Designing a minibinder against a 4'-phosphopantetheinyl transferase

The target is the 4'-phosphopantetheinyl transferase of Aquicella lusitana: MHLKAHEIHIWSAHLALTPEQEEAQLRLLSPDENERAQRFQFPIHRQHFIAARSTLRKILGVYLNTSPQDIRFVYTEHKKPLLAHPAYARLKFNMAHSHDIAVYAFALDQMVGIDIEKIKTTYNAAIAKRYFSQQENAALEQLSGKEQINGFFRLWSRKEALVKAAGKGLFIPLSSFSVSLDKKCETVQLEGETWTLLSLALHPAYETALASNQSIRSILFWAFFDHSPVQLSSLHL

The starting binder has 81 residues: MSKDTLDLAKELLELPDAANEEALKLLRKNPDDAEVLLEIVYYETDSPSGARRFYYDLKKNRTPENEAFFKALEEFIFEQI

Modelled complex:
């Protein structure tokens, strides 16, 4: 594993698979993950689950020097996967996917959350009223057209990344705190703790956000190319 | 699934890019199947986080009569779906 202290590694993957690729990737999954894949009613959701989870296992295999099939998870009360073996407790990770792209964040001894949302041609104003704070809704109402739509997905991605970094998932009411629509990087107080929140221009037509309980100083961007890890770029703040 | 839960689901399914005909067929066949409903929301939003938030709104309508429905669904939900 080559993850250094104060680094955050972000991996990207496309989730589209051919039938042959899907079959091969399914063999990387545990029996319970295989069973779960088979419960999806929509073939595209099954395909995306298999791609996303097999890629997570491949990435973890790189950091742990372990076969993807041999990685074992336990799950929190909120169904967040953790590495089962205590020797790996320092490796923190989080993932998200939207449409056909998955993103993954990895760090040592640093809580991380990541979210990605495809920017649609419209958004549901009822969802904004339900989940955004009064301040955030006021900020959205000052925008119009495409800018307002982009603003919705920016707020959503930032809020989801933050709650996922905090490890409480869906139990934190999104309307109970505010994030900035117009700041790329900010600090946010959540439940008495300070978090760093950063929007990333990682994929055209997507909003991506990263959160950490520490300053974000170095980000390395990775993907697989021909089954090998490739560093695509880096960002230093 | 209770009537109130189904009404909430229908309200959310009026999102732009509403469910395609295949998703609507599944709901009509399985109107009380929480996993099918959640997957329809996931399909329509193309966002697992949206689908998970929808589940947590649904569970506000949890009763002893639909307890088995929500217990079955809880194994299906996780942060990366």
């Amino acid at each position: 594993m080559h993850l250094k202290a104060h680094e955050i590694h972000i991996w990207s993957a496309h989730l589209a698979l051919t039938p042959e690729q899907e079959e091969a990737q399914l063999r990387l999954l545990s029996p319970d993950e295989n069973e779960r894949a088979q419960r999806f009613q929509f073939p595209i959701h099954r395909q995306h689950f298999i791609a996303a989870r097999s890629t997570l296992r491949k990435i973890l295999g790189v950091y742990l020097n372990t076969s993807p099939q041999d990685i074992r998870f336990v799950y929190t009360e909120h169904k967040k996967p953790l590495l089962a073996h205590p020797a790996y407790a320092r490796l923190k990770f989080n993932m998200a996917h939207s449409h056909d792209i998955a993103v993954y964040a990895f760090a040592l001894d640093q809580m991380v959350g990541i979210d990605i949302e495809k920017i649609k041609t419209t958004y549901n104003a009822a969802i904004a009223k339900r989940y955004f704070s009064q301040q955030e809704n006021a900020a959205l109402e000052q925008l119009s057209g495409k800018e307002q739509i982009n603003g919705f997905f920016r707020l959503w991605s930032r809020k989801e990344a933050l709650v996922k970094a905090a490890g409480k998932g869906l139990f934190i009411p999104l309307s109970s705190f505010s994030v900035s629509l117009d700041k790329k990087c900010e600090t946010v107080q959540l439940e008495g703790e300070t978090w760093t929140l950063l929007s990333l221009a990682l994929h055209p037509a997507y909003e991506t956000a990263l959160a950490s309980n520490q300053s974000i100083r170095s980000i390395l961007f990775w993907a697989f190319f021909d089954h090998s890890p490739v560093q695509l770029s880096s960002l230093h703040l | 699934m209770s009537k109130d839960t189904l009404d909430l689901a229908k309200e959310l399914l009026e999102l732009p890019d509403a469910a395609n005909e295949e998703a609507l067929k599944l709901l009509r066949k399985n109107p009380d199947d929480a996993e099918v409903l959640l997957e329809i929301v996931y399909y329509e939003t193309d966002s697992p986080s949206g689908a998970r938030r929808f589940y947590y709104d649904l569970k506000k309508n949890r009763t002893p009569e639909n307890e088995a429905f929500f217990k079955a669904l809880e194994e299906f939900i996780f942060e990366q779906i």

The target site combines helices, strands and loops. It includes aromatic and aliphatic side chains (F42, F49, I127, Y131, W156, L170, F171), basic ones (R36, R39, R130, K164), acidic ones (D32, E160) and histidines (H45, H99). All structures and outcomes here are computational predictions, not experimental measurements. Each design is made by editing the best design so far and is compared with it.

1. E22I replaces an acid in binder helix 2, and I81H changes the last residue. The starting binder has no reliable pose, so neither has known contacts. The design ranks lower and is set aside. Its placement is also uncertain, leaving no structural explanation.

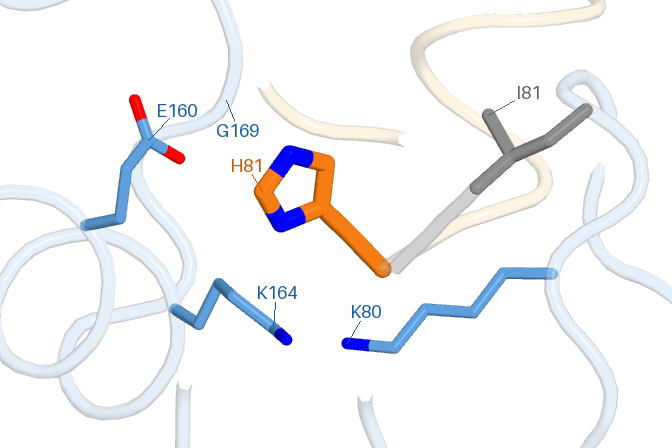
I81H near target K80, E160 and K164, with the old binder overlaid on the new pose (old side chain gray, new orange, target residues blue). In every panel, a dashed line is a polar contact in that particular model; the text counts only contacts that most of the models share.

2. S49G and D57F remove polar side chains from binder helix 4, again with no known contacts. The predicted effect is negative, and the edits are dropped. The binder remains unplaced. Glycine can destabilize a helix, but its part here is unknown.

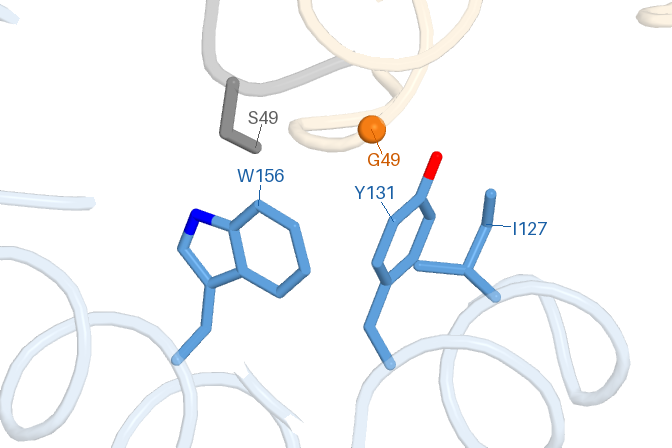
S49G near target I127, Y131 and W156, with the old binder overlaid on the new pose.

3. R53L in helix 4, E74A in helix 5 and Q80N near the end alter binder residues with no established partners. By the model, this design is less likely to bind. No dependable pose explains why, and the starting sequence stays.

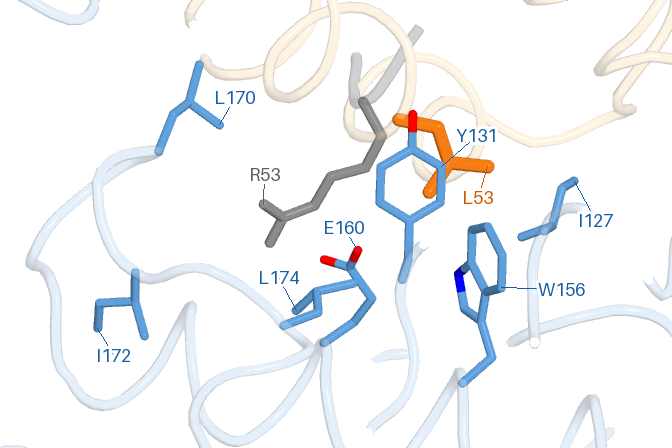
R53L with target Y131, W156 and E160.

4. Y43H puts a smaller aromatic ring in binder helix 3, where the tyrosine has no assignable contacts. The design ranks higher and becomes the best design so far. A credible pose emerges, with binder H43 against target F42 and H45. Histidine probably fits beside these rings better than the longer tyrosine.

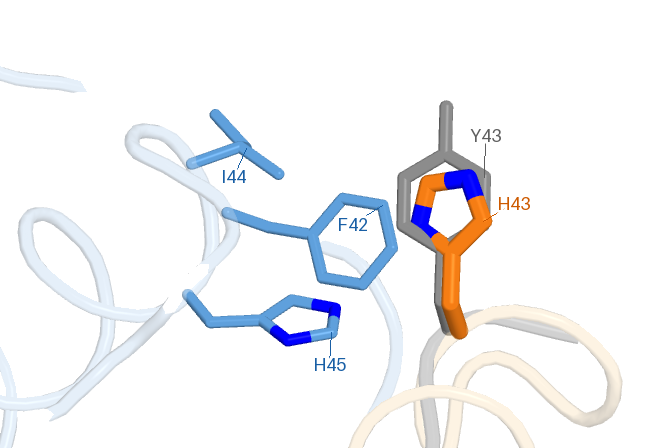
Y43H with target F42, I44 and H45.

5. The edits are E39D, Y42L and D46M. Binder E39 hydrogen-bonds to target H45 and the backbone of Q41 and F42. Binder Y42 rests on target F40 and H45, while binder D46 hydrogen-bonds to target S98 and H99. The modelled interaction gets weaker, and the edits are discarded. The pose becomes uncertain. Aspartate may be too short to reach the target backbone, though either other edit could be responsible.

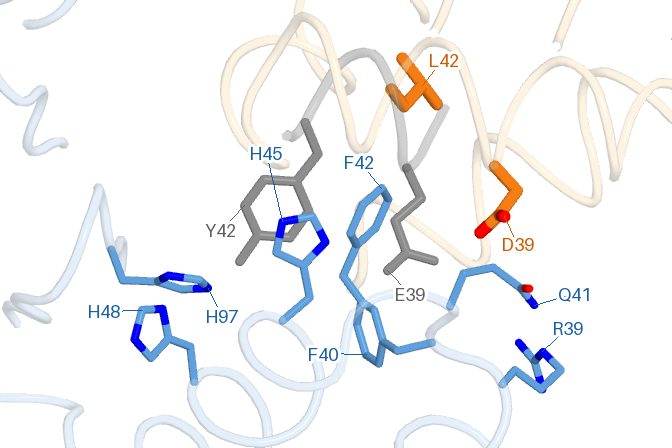
E39D and Y42L near target F40, Q41, F42 and H45, with the variant overlaid on the earlier pose.

6. Y56F, K59R and K60R are conservative edits in helix 4. Binder Y56 lies against target L170 and F171 and hydrogen-bonds to the F171 backbone. Binder K59 grazes that phenylalanine, and K60 sits near the like-charged target R130. The ranking is essentially unchanged, so the edits are not kept. Binder F56 retains only the packing on F171, which R59 now shares, and R60 remains near R130. Small gains and losses may cancel.

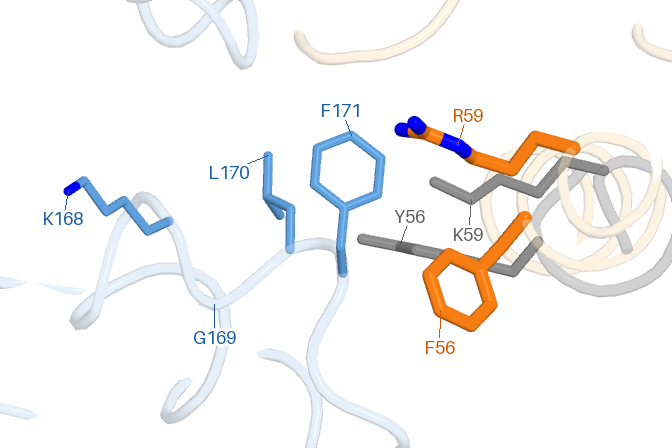
Y56F and K59R with target L170 and F171.

7. D17N, E39R and Y56A alter a salt bridge to target R130, the hydrogen bonds around target Q41, and the packing on target L170 and F171, respectively. The predicted effect is strongly negative, and the design is rejected. It has no trustworthy pose. Arginine cannot accept hydrogen bonds as glutamate does, and alanine covers little surface, but the damage cannot be apportioned.

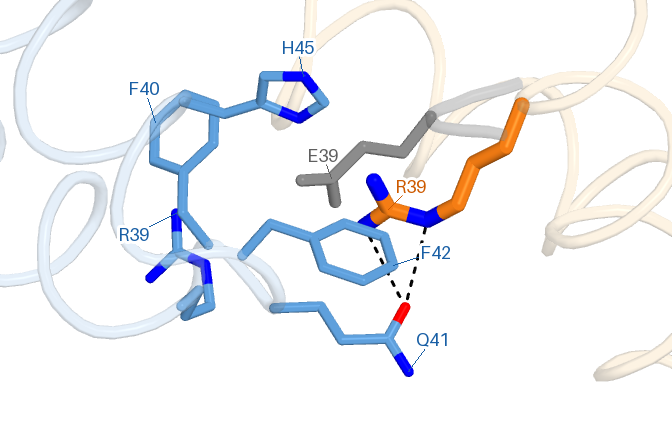
E39R with target Q41, F42 and H45.

8. E39M, R53I and E79V make charged binder residues hydrophobic. E39 holds the target's Q41 loop, and E79 leans on target R36. Binder R53 lies against target Y131, W156 and L174, with a salt bridge to E160. The design ranks lower and is not retained. Again the pose is unreliable. This also happens in designs 5 and 7, which suggests that binder E39 matters, although it never changes alone.

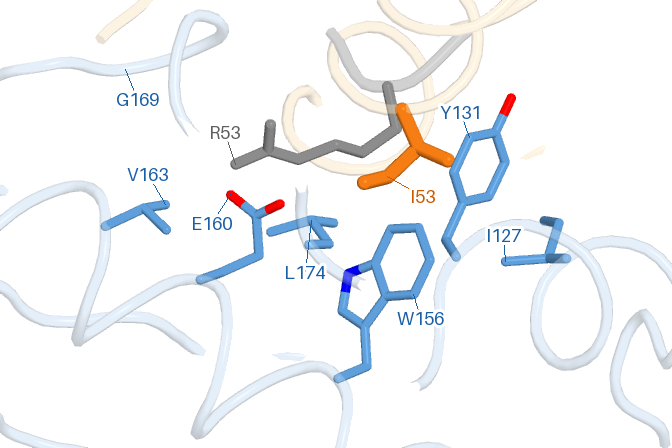
R53I with target Y131, W156, E160 and L174.

9. R53L, E79Y and I81W come together. Binder R53 pairs with target E160 beside Y131 and W156, E79 touches target R36, and I81 only brushes target K79, K80 and P81. The modelled interaction gets stronger, and all are carried forward.

Binder L53 gives up the salt bridge but keeps the hydrophobic packing. Binder Y79 hydrogen-bonds to target D32 and lies against R36 and F49, while W81 meets target K164. Elsewhere, binder E35 gains a salt bridge to target R36. The larger rings plausibly add useful contact surface. R53L also appears in the lower-ranked design 3, so its value may depend on the surrounding sequence.

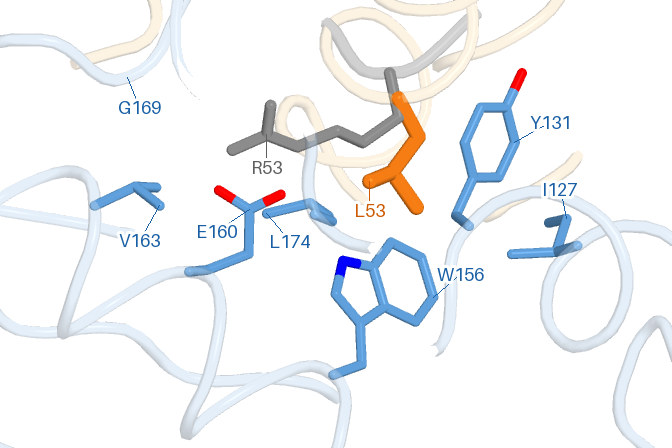
R53L with target Y131, W156, E160 and L174.

10. P16F replaces a helix 1 proline with no lasting target contact, and K59E replaces a lysine hydrogen-bonded to the backbone of target L170. This design is more likely to bind, by the model, and both edits stay. Binder F16 settles against target I127 and Y131, and neighbouring L15 gains contacts with target N124, A126 and R130. Binder E59 has no consistent partner. Better packing of helix 1 is a likely reason, though neither edit is tested alone.

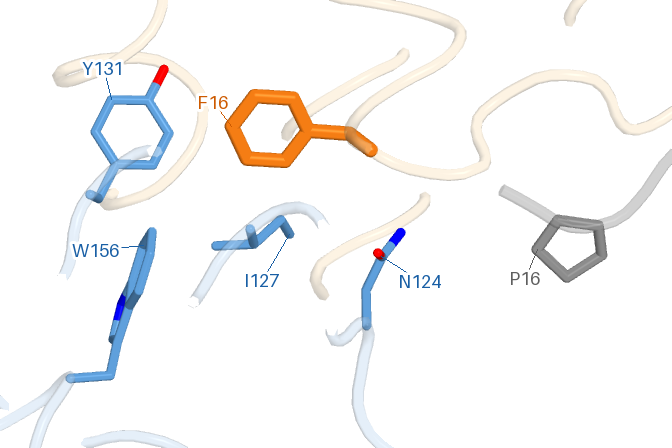
P16F near target I127 and Y131, with the old binder overlaid on the new pose.

11. G50A and Y55F both lie in helix 4. Binder G50 just reaches target W156, and Y55 makes no regular target contact. The predicted effect is positive, giving a new best design so far. Binder A50 presses against W156, and F55 skims target L170, although binder L26 loses contact with target Q41 and F42. Alanine's methyl group may both fill a gap and steady the helix, but the pair shares the credit.

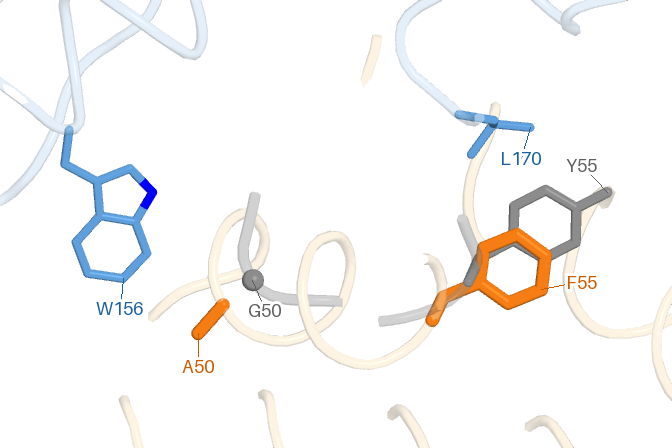
G50A and Y55F with target W156 and L170.

12. V36Q changes a helix 3 residue lying against target Q41, and P48E a helix 4 residue lying against target H97. The design ranks higher, and both edits are adopted. Binder Q36 keeps its packing and adds a hydrogen bond to Q41 through its backbone, while E48 only grazes H97. Elsewhere, binder L12 reaches target R130 and L53 reaches target L170, but binder S47 loses its hydrogen bond to target E117. A small shift in fit may matter more than either new side chain.

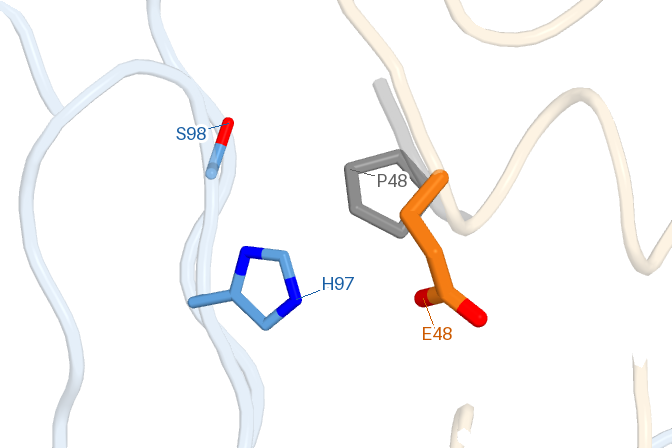
P48E with target H97 and S98.

13. The edits are D46G, F78Y and Y79E. Binder D46 hydrogen-bonds to target H99, F78 rests on target Y75 and K79, and Y79 engages target D32, R36 and F49. The modelled interaction gets much weaker, and none is kept. Binder G46 makes only glancing contacts, Y78 meets target L170 instead, and E79 is left with a hydrogen bond from its backbone to target R53. Helix 5 appears to lose its seat.

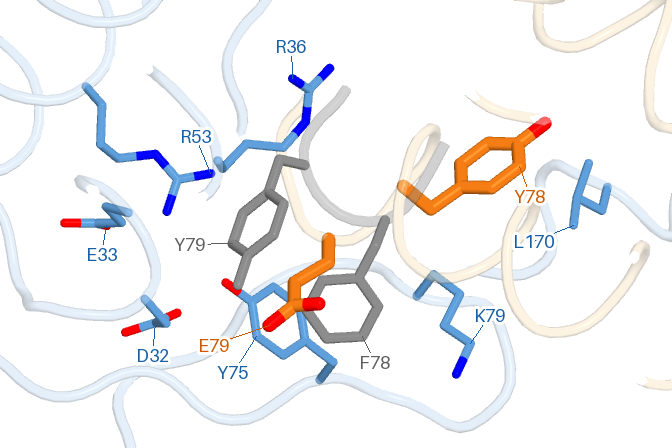
Y79E and F78Y with target D32, R36, Y75, K79 and L170.

14. D46G and Y79E are made with binder F78 intact, replacing the partner of target H99 and the ring beside target D32, R36 and F49. This design ranks far lower and is dropped. Binder G46 again makes little contact. E79 forms a salt bridge with target R36, but binder E35 and E75 lose theirs to target R36 and R39. Evidently the large drop does not require F78Y.

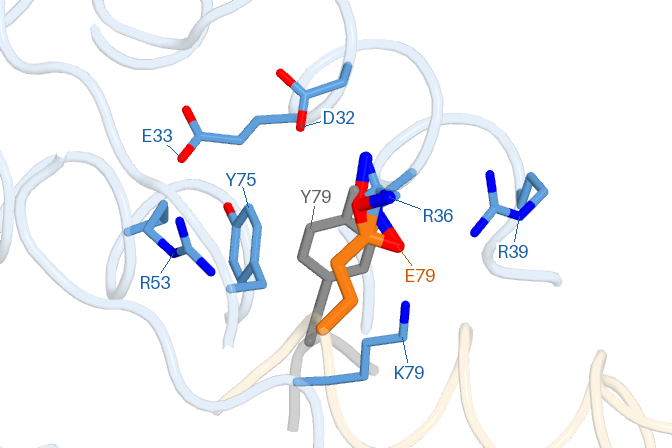
Y79E with target D32, R36 and R39.

15. F16H, I40V and Y42K reduce hydrophobic bulk. Binder F16 lies on target I127 and Y131, I40 brushes target Q41, and Y42 rests on target H45. By the model, binding is much less likely, so the edits are discarded. Binder H16 keeps I127 but loses Y131, and V40 grazes target F42. Binder K42 still touches target H45, but neighbouring H43 no longer does. Poorer packing at both patches is a plausible cause.

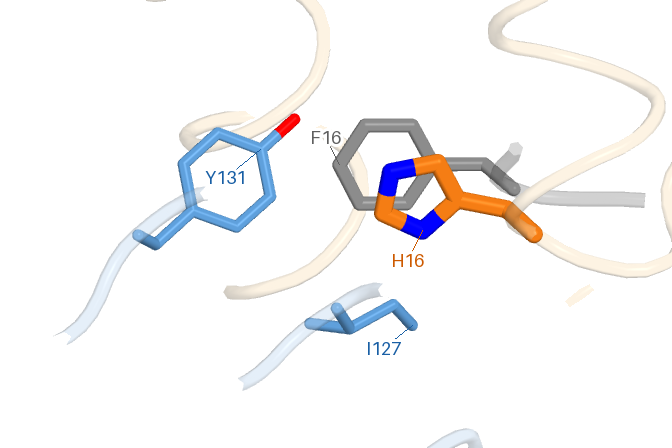
F16H with target I127 and Y131.

16. Y79E is made alone, replacing the tyrosine that hydrogen-bonds to target D32 and lies against R36 and F49. The predicted effect is large and negative, and the tyrosine stays. Binder E79 pairs with target R36 but loses D32 and F49, and helix 1 loses contacts with target R130 and N124. The salt bridge apparently cannot replace the ring and hydroxyl, and an acid near D32 may be repelled. This edit alone could account for the drops in designs 13 and 14.

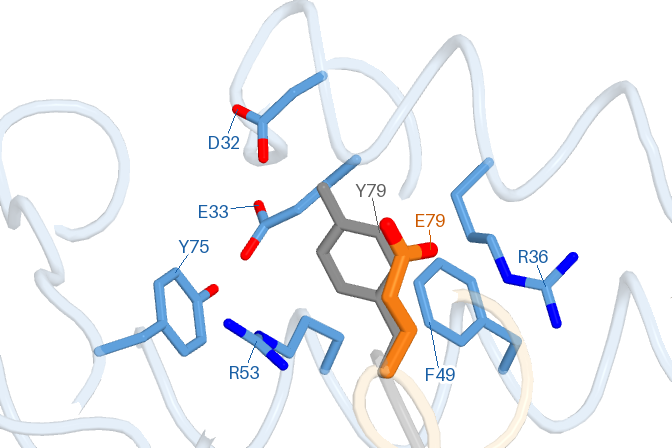
Y79E with target D32, R36 and F49.

The best overall is design 12, which ranks far above the start and has a confidently predicted interface: MSKDTLDLAKELLELFDAANEEALKLLRKNPDDAEQLLEIVYHETDSESAARLFFYDLEKNRTPENEAFFKALEEFIFYQW

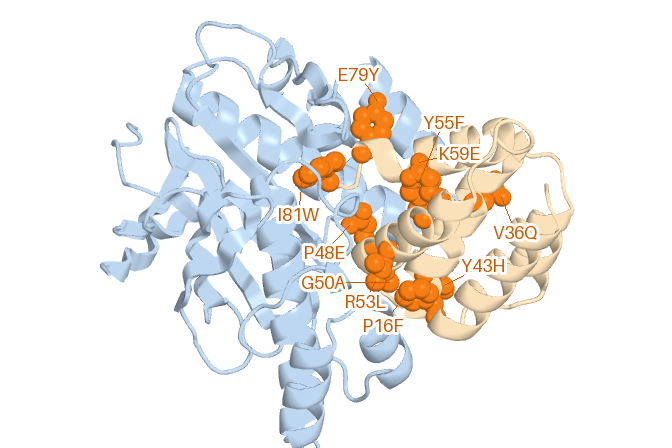
The final complex, with the target pale blue, the binder pale orange and side chains that differ from the start as orange spheres.

The clearest predicted preferences, each isolated by a single edit, are histidine over tyrosine at binder position 43, beside target F42 and H45, and tyrosine over glutamate at binder position 79, beside target D32, R36 and F49.

With less direct evidence, the predictions favor hydrophobic binder residues F16, A50 and L53 around target I127, Y131 and W156, and a ring at binder position 56 against target L170 and F171. They also favor binder W81, which in the final model nestles between target segments H78–P81 and K164–G169.

Polar contacts complete the modelled interface. Binder E39 holds the target backbone at Q41 and F42, and binder D46 meets target H99. Binder acids E11, D57, E35 and E75 pair with target R130, R36 and R39, while binder R52 pairs with target E160. The predictions argue against replacing binder E39, stripping rings from the hydrophobic patches, or trading Y79 for an acid just to gain a salt bridge.